The target is a bacterial acetyl-CoA synthetase, or possibly one domain of it.

Target sequence: MQEKLKLWFETLGDKQNPDEFDAKQLMALYSIKTPPGNRIGPLEALDIQDINPPYVLKVCSPDILHKTEMQGVILNNDRESIGGNFETLRLRFPHENLLVENQAGFMGPEFIVGIIRDPVLGHAVMVGAGGVLTEIYKDTAFRLAPCSVTDAVDMIDELVLAPVFNHFRGMVLDKQKLAMTISRVSQLAHDLGDRLSQLDINPIVFSEGDWIALDVKVVLEKE

Starting minibinder sequence: SRIEREIAELKGVLEQVKVKKAETKAQIAAQKKRVAAAGGHDPKLLHQLEELKDNESDFAFAIEGIHLKIKRLKKLLALVQAGLVN

Folding the sequences together gives this model.
């Protein structure tokens, strides 16, 4: 793993923080799934050849963290609409990279998985309920990183939303695979050590038999 | 006690979630009427209806989970008061 992390850091070049595409490449090193996608530079043409519709278009910048508020996300693109929407987003952000991804179809609740850094205790991994509940109640559980899959199962069971894993619309949401993802995120934090300031997967959703990280933000410590 | 304060907080959250669930159910009924008035096939109206149903479902699961958590805390409180745990 340390050799792969070294190569990943080299791909950042002079950037202080990864963009969303870089962050998703880091997820792949830890077998955390993300939608298929391409990063497209300011002078490059749209490339969707290996990406199935529907599509999402996003601005892809280490400096743009609140993409929806900046009109940096366009959802629900098909093969006919993607070209015009790409031009619209390019005009809005003429000097930024853009990201085109498959827009994952999913059923069920959204979860959040993250890493926070405590100056004394090190990293903690978090899982929480996403969606509309967050406006009423912070439904979260924490463990010190790294944590086992067994610890992560216990974290999920501590959530108010945990009953969704027992009976959701006649389908089984795979709790064990979410626990595996939480544990892998915690191992990533351990491996990065003091270089990792914060990690946020928001949301992570169940799609086609696995948990898919739709949006990923990674913040590295400043040097 | 700390356990008693946590139970009180969860009871407050439970009432807020119940209110939100009831509001969402009313919104679903209104959205169903909009879908029917538009002929039943408008993809934007249908998508909005599915979002409301998903929100109501999340609130329903949260209510179940809060009830379970309160039940467990009440059992723990009884054990602490009986001197069977710390």
């Amino acid at each position: 793993m340390q050799e792969k992390l070294k190569l990943w850091f080299e791909t950042l070049g002079d950037k202080q923080n990864p963009d969303e595409f870089d962050a998703k490449q880091l997820m792949a090193l830890y077998s955390i799934k993300t939608p298929p996608g391409n990063r497209i530079g300011p002078l490059e043409a749209l490339d969707i050849q290996d990406i199935n519709p529907p599509y999402v278009l996003k601005v892809c910048s280490p400096d743009i963290l609140h993409k929806t508020e900046m009109q940096g996300v366009i959802l629900n693109n098909d093969r006919e609409s993607i070209g015009g929407n790409f031009e619209t987003l390019r005009l809005r952000f003429p000097h930024e990279n853009l990201l085109v991804e498959n827009q994952a179809g999913f059923m069920g609740p959204e979860f959040i998985v993250g890493i926070i850094r405590d100056p004394v205790l090190g990293h903690a991994v978090m899982v929480g309920a996403g969606g509309v509940l967050t406006e009423i109640y912070k439904d979260t559980a924490f463990r010190l990183a790294p944590c086992s899959v067994t610890d992560a199962v216990d974290m999920i069971d501590e959530l108010v939303l945990a009953p969704v894993f027992n009976h959701f619309r006649g389908m089984v949401l795979d709790k064990q695979k979410l626990a595996m993802t939480i544990s892998r995120v915690s191992q990533l934090a351990h491996d990065l050590g003091d270089r990792l300031s914060q990690l946020d997967i928001n949301p992570i959703v169940f799609s086609e038999g696995d948990w898919i990280a739709l949006d990923v933000k990674v913040v590295l410590e400043k040097e | 006690s700390r356990i008693e304060r946590e139970i009180a907080e969860l009871k407050g959250v439970l009432e807020q979630v119940k209110v939100k669930k009831a509001e969402t159910k009313a919104q679903i009924a209104a959205q169903k009427k909009r879908v029917a008035a538009a002929g039943g096939h408008d993809p934007k109206l249908l998508h909005q209806l599915e979002e409301l149903k998903d929100n109501e479902s999340d609130f329903a699961f949260a209510i179940e989970g809060i009830h379970l958590k309160i039940k467990r805390l009440k059992k723990l409180l009884a054990l602490v008061q009986a001197g069977l745990v710390n």

Every structure and every verdict on binding here comes from computation, not from experimental measurement.

Round 1 examines the binder swap arginine 5 to alanine, and predicted binding is unaffected by it. Position 5 lies in the binder's first helix, and neither side chain makes steady contact with the target. Removing a long, charged group here appears to cost the interface nothing, and the starting design remains the parent.

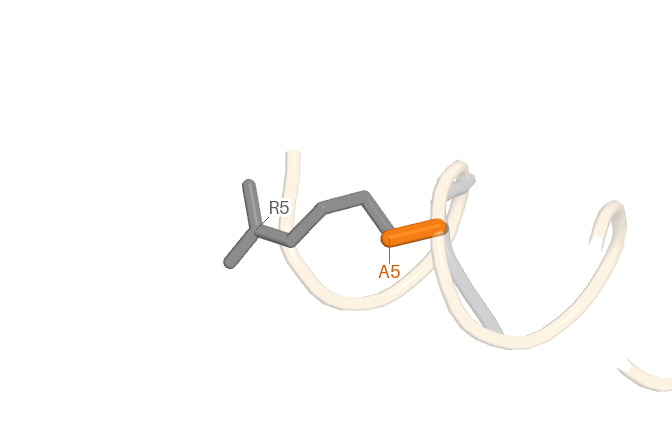
Arginine 5 to alanine, with the old side chain in gray and the new one in orange; target residues are blue in these close-ups, though none is near enough to appear here. Here and below, any dashes link polar atoms that lie close in one sampled model; only those that persist from model to model count as bonds in the text.

Under round 2's swap, phenylalanine 61 to serine, the interface is expected to become stronger. In the binder's second helix, Phe61 rests against the target's Pro163, Val164, His167 and Phe168, while the small serine keeps only Pro163 and Val164. Elsewhere, binder Asp54 now meets target Phe168, and binder Lys53 settles against target Arg169 despite their like charges. One inference is that the bulky ring keeps the helix from seating well, so that removing it helps the neighbors. The Ser61 design becomes the parent.

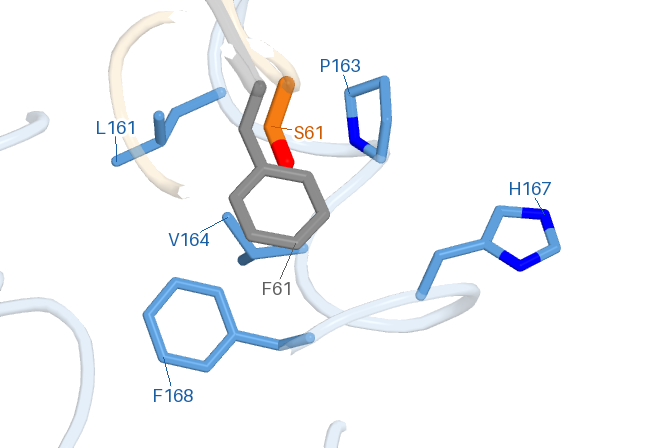
Phenylalanine 61 to serine, with target Leu161, Pro163, Val164, His167 and Phe168.

For round 3's variant, glutamate 9 to proline, predicted affinity falls relative to the parent. Glu9, in the first helix, only grazes target Tyr137, and proline has no steady contact, although binder Asp58 gains one with target Phe168. So faint a lost contact is unlikely to explain the decline. Proline lacks the amide hydrogen needed for helical hydrogen bonding, and it probably disturbs a helix that carries interface residues. Glu9 stays.

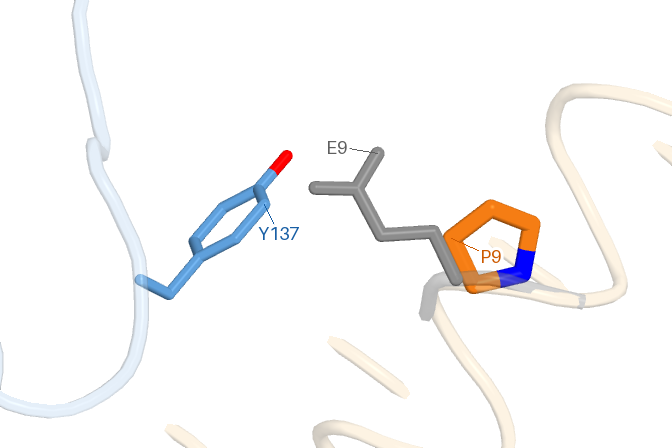
Glutamate 9 to proline, with target Tyr137.

Looking at lysine 53 to tyrosine in round 4, the computed verdict on binding is neutral. Lys53, in the second helix, lies against Arg169 in a target loop, bringing positive charges together. Tyrosine keeps the contact and removes the like charge. Since nothing is gained, the repulsion may be mild to begin with, and the parent keeps its lysine.

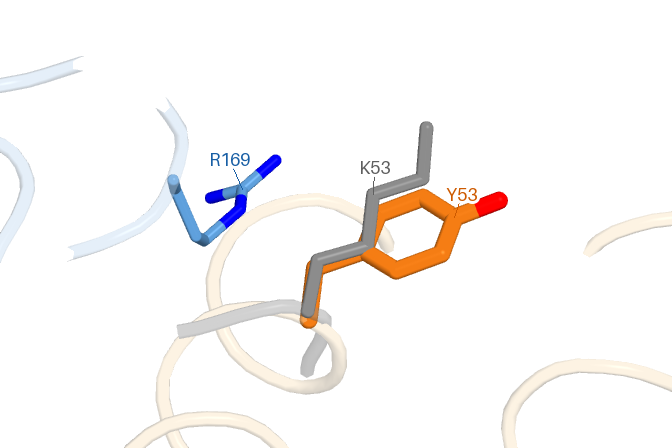
Lysine 53 to tyrosine, with target Arg169.

Round 5's swap, valine 17 to lysine, greatly weakens predicted affinity. Val17 sits in the first helix and makes a hydrophobic contact with target Ile136. With lysine, the complex can no longer be modelled with confidence, so there are no new contacts to interpret. Plausibly, a long, charged side chain cannot fit a snug nonpolar site without giving up the water around its charge. Val17 is retained.

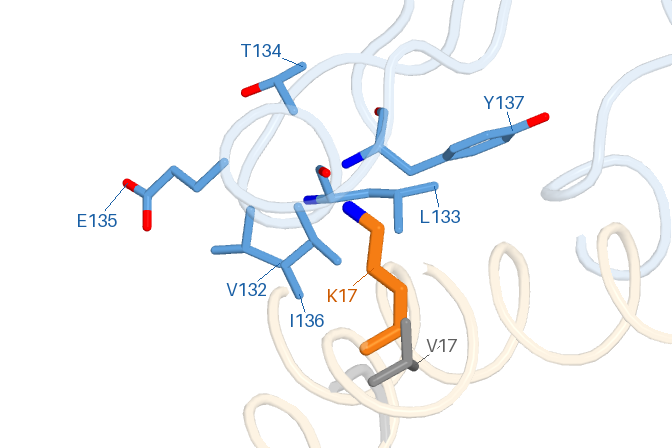
Valine 17 to lysine, laid onto the parent's pose, with target Val132, Leu133, Thr134, Glu135, Ile136 and Tyr137.

Round 6 examines aspartate 58 to isoleucine, and predicted binding is enhanced by it. Asp58, in the second helix, touches target Pro109. Isoleucine instead nestles against the target's Val132 and Phe168, while binder Ser61 loses its packing against target Val164. The likely benefit is that a hydrocarbon side chain now covers these hydrophobic residues, whereas a carboxylate is costly to bury near them. The design with Ser61 and Ile58 becomes the parent.

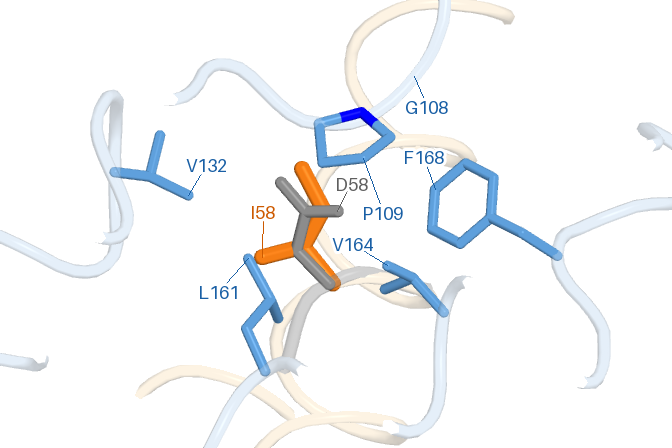
Aspartate 58 to isoleucine, with target Gly108, Pro109, Val132, Leu161, Val164 and Phe168.

Under isoleucine 66 to valine, in round 7, the modelled interface becomes neither stronger nor weaker. Both side chains reach from the second helix to target Val160. Valine is a carbon shorter but similarly branched and nonpolar, which seems enough for this contact. The parent keeps Ile66.

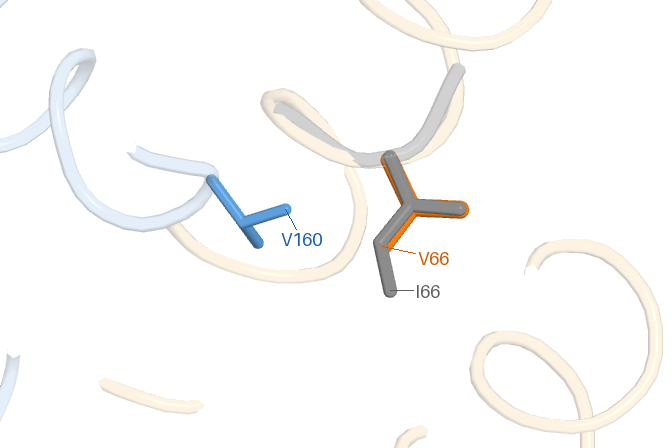
Isoleucine 66 to valine, with target Val160.

For round 8's variant, glutamate 51 to methionine, predicted affinity stays level. This second-helix position only brushes target Met107, before and after the swap. A hydrophobic side chain helps mainly when it buries surface, and methionine apparently finds little to bury here. The swap is not carried forward.

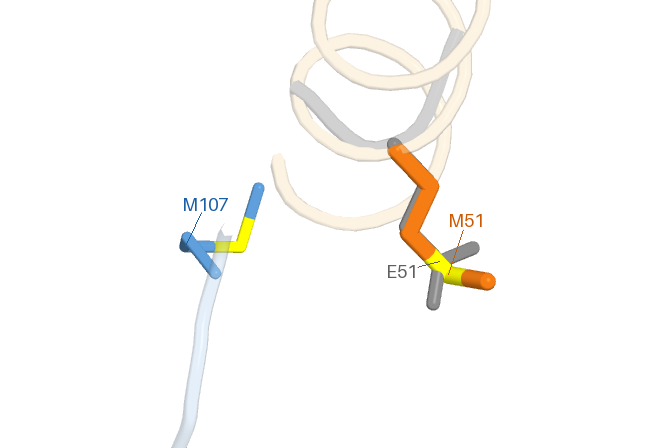
Glutamate 51 to methionine, with target Met107.

Looking at serine 61 to isoleucine in round 9, the predicted binding verdict is neutral. In the current parent, Ser61 merely skims the target's Val160, Leu161, Pro163, Val164, His167 and Phe168. Isoleucine sits firmly against Leu161, Pro163, Val164 and His167, and binder Ile58 also picks up target Leu161. Added contact, then, need not improve a design. Together with round 2, this suggests room for a small or medium side chain but a poorer fit for an aromatic ring, though phenylalanine was only present before Ile58 arrived. Ser61 stays.

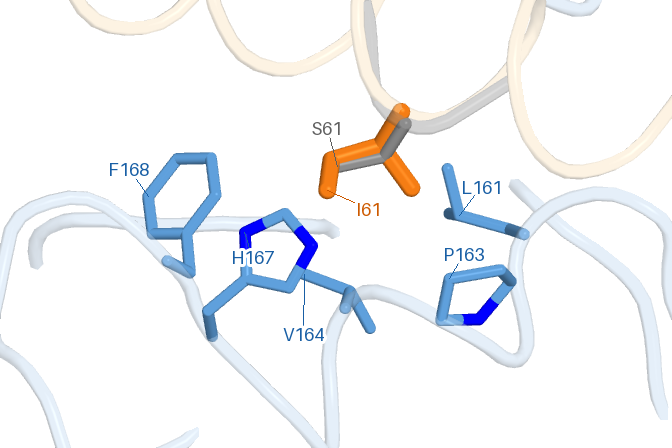
Serine 61 to isoleucine, with target Leu161, Pro163, Val164, His167 and Phe168.

Round 10's swap, valine 13 to isoleucine, leaves predicted affinity as it is. Either residue leans from the first helix onto target Tyr137, offering a nonpolar surface to the aromatic side chain. The extra carbon finds no new partner, and the parent keeps Val13.

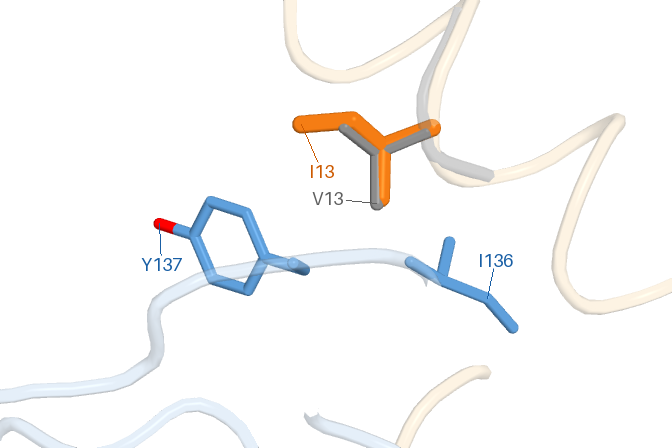
Valine 13 to isoleucine, with target Ile136 and Tyr137.

Round 11 examines isoleucine 58 to histidine, and predicted binding is sharply diminished by it. Histidine still touches target Val132, but trades Phe168 for Leu161. Binder Asp54 also comes away from target Phe168 and lies against target Arg169 instead. A flat, polar ring is probably a poor match for this hydrophobic site, and Phe168 ends up less well covered. That reading fits round 6, where isoleucine also does better than a polar residue. Ile58 is retained.

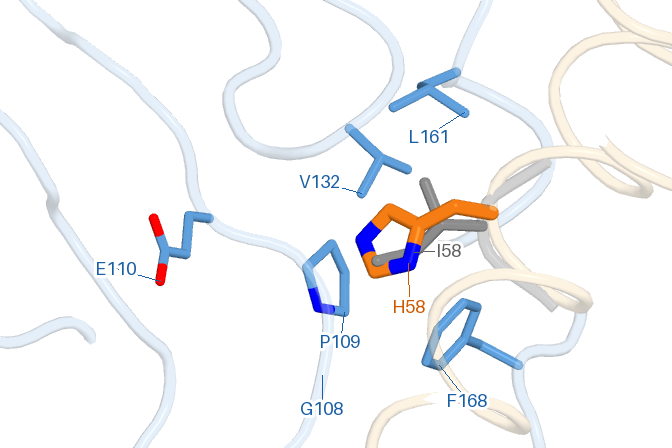
Isoleucine 58 to histidine, with target Gly108, Pro109, Glu110, Val132, Leu161 and Phe168.

Under lysine 53 to valine, in round 12, the interface is expected to be neither stronger nor weaker. Valine still touches target Arg169, without the like charge, while a backbone hydrogen bond between binder Glu50 and that arginine disappears. These changes may offset each other, or both may be minor, as the tyrosine result would also allow. Lys53 remains.

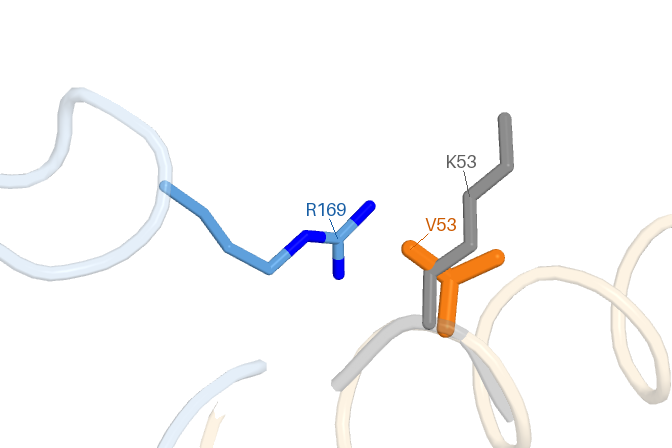
Lysine 53 to valine, with target Arg169.

For round 13's variant, leucine 68 to phenylalanine, computed affinity holds level with the parent. Although position 68 is on the second helix, which supplies much of the interface, neither side chain engages the target steadily. The larger ring appears to have nothing to grip, and Leu68 stays.

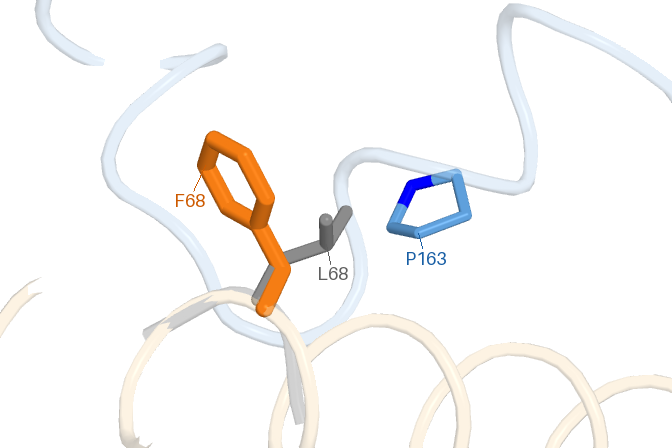
Leucine 68 to phenylalanine, with target Pro163.

Looking at lysine 53 to glutamate in round 14, the modelled binding verdict is neutral. The like-charge pairing with target Arg169 turns into a salt bridge, while binder Ile58 loses contact with target Val132. That loss could cancel a gain. However, lysine, tyrosine, valine and glutamate all fare alike here, so the simpler inference is that position 53 contributes little, perhaps because water screens its charge. The parent is unchanged.

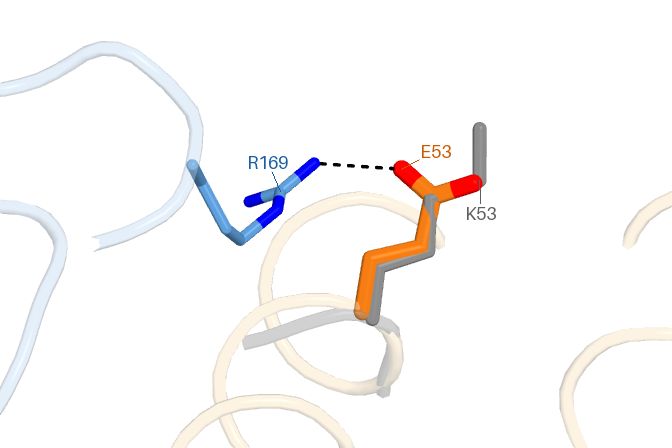
Lysine 53 to glutamate, with target Arg169.

Round 15's swap, glutamine 16 to glutamate, leaves expected affinity where it was. Both side chains rest on target Ile136 from the first helix, and binder Glu50 gains a contact with target Met107. The two residues are nearly the same shape, and the contact probably uses their shared carbon stem, leaving the charged tip free to face water. Gln16 is kept.

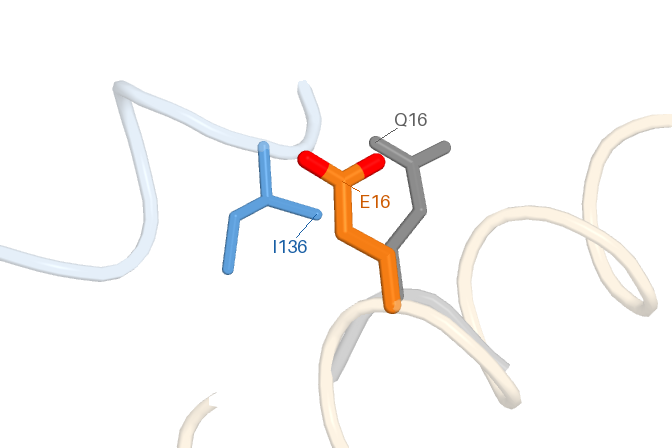
Glutamine 16 to glutamate, with target Ile136.

Round 16 examines glutamate 51 to aspartate, and predicted binding is unaffected by it. The shorter side chain gives up the glancing contact with target Met107. As with methionine at this position, the result suggests that the contact matters little, and Glu51 stays.

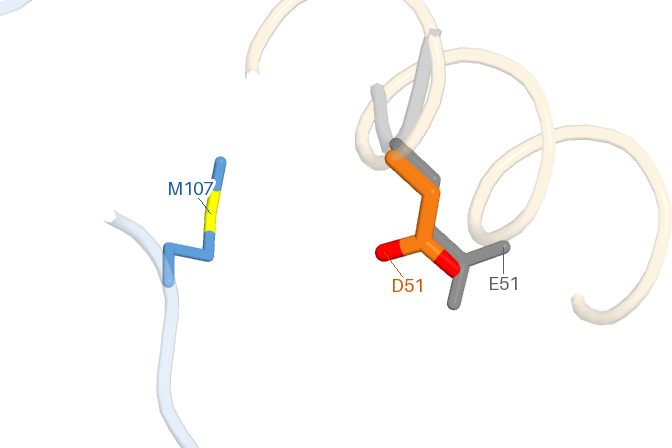
Glutamate 51 to aspartate, with target Met107.

The best design overall is the parent established in round 6, carrying phenylalanine 61 to serine and aspartate 58 to isoleucine. It is predicted to bind far better than the starting design, and its interface is modelled with confidence.

Final minibinder sequence: SRIEREIAELKGVLEQVKVKKAETKAQIAAQKKRVAAAGGHDPKLLHQLEELKDNESIFASAIEGIHLKIKRLKKLLALVQAGLVN

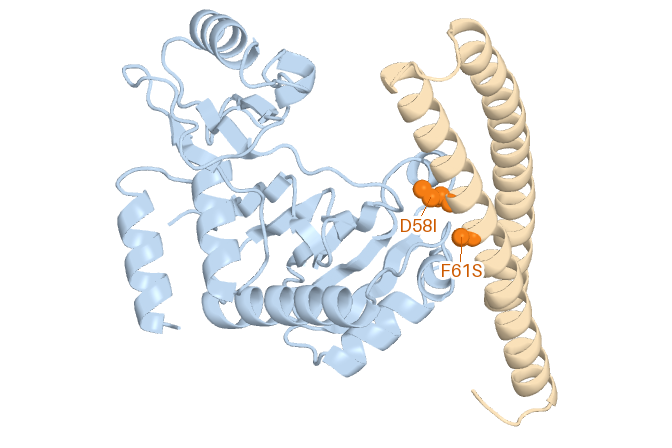
The whole final complex, with the target in pale blue, the binder in pale orange and the side chains changed from the start, Ile58 and Ser61, as orange spheres.

For this target, the predictions favor well-fitted nonpolar side chains on both binding helices. On the binder's first helix, Leu10 and Val13 cover target Tyr137, while Gln16, Val17 and Lys20 gather around target Ile136. Position 17 appears to need a compact hydrophobic residue, whereas position 13 accepts valine or isoleucine and position 16 glutamine or glutamate.

On the second helix, the predictions favor a branched aliphatic residue at 58, against the target's Val132 and Phe168, and a small or medium one at 61. Binder Asn55 and Phe59 also meet target Val132, Ala62 meets target Leu133, and Glu64 meets target Pro163. Isoleucine or valine at 66 serves for target Val160. Binder Glu50 and Asp54 form salt bridges with target Arg169. Asp54 also touches the target's Met107 and Phe168 and hydrogen-bonds to its Gly108 backbone, while binder Ser57 lies against target Phe168 and Arg169. Of these, only 58, 61 and 66 were varied, so the other roles rest on the modelled structure alone.

The predictions argue against lysine at binder position 17, aspartate or histidine at 58, a bulky phenylalanine at 61, and proline at 9 within the first helix. They show nothing gained from the swaps tried at 5, 51, 53 and 68, even one that adds a salt bridge. What they favor most is covering the target's hydrophobic surface with side chains that fit it without crowding.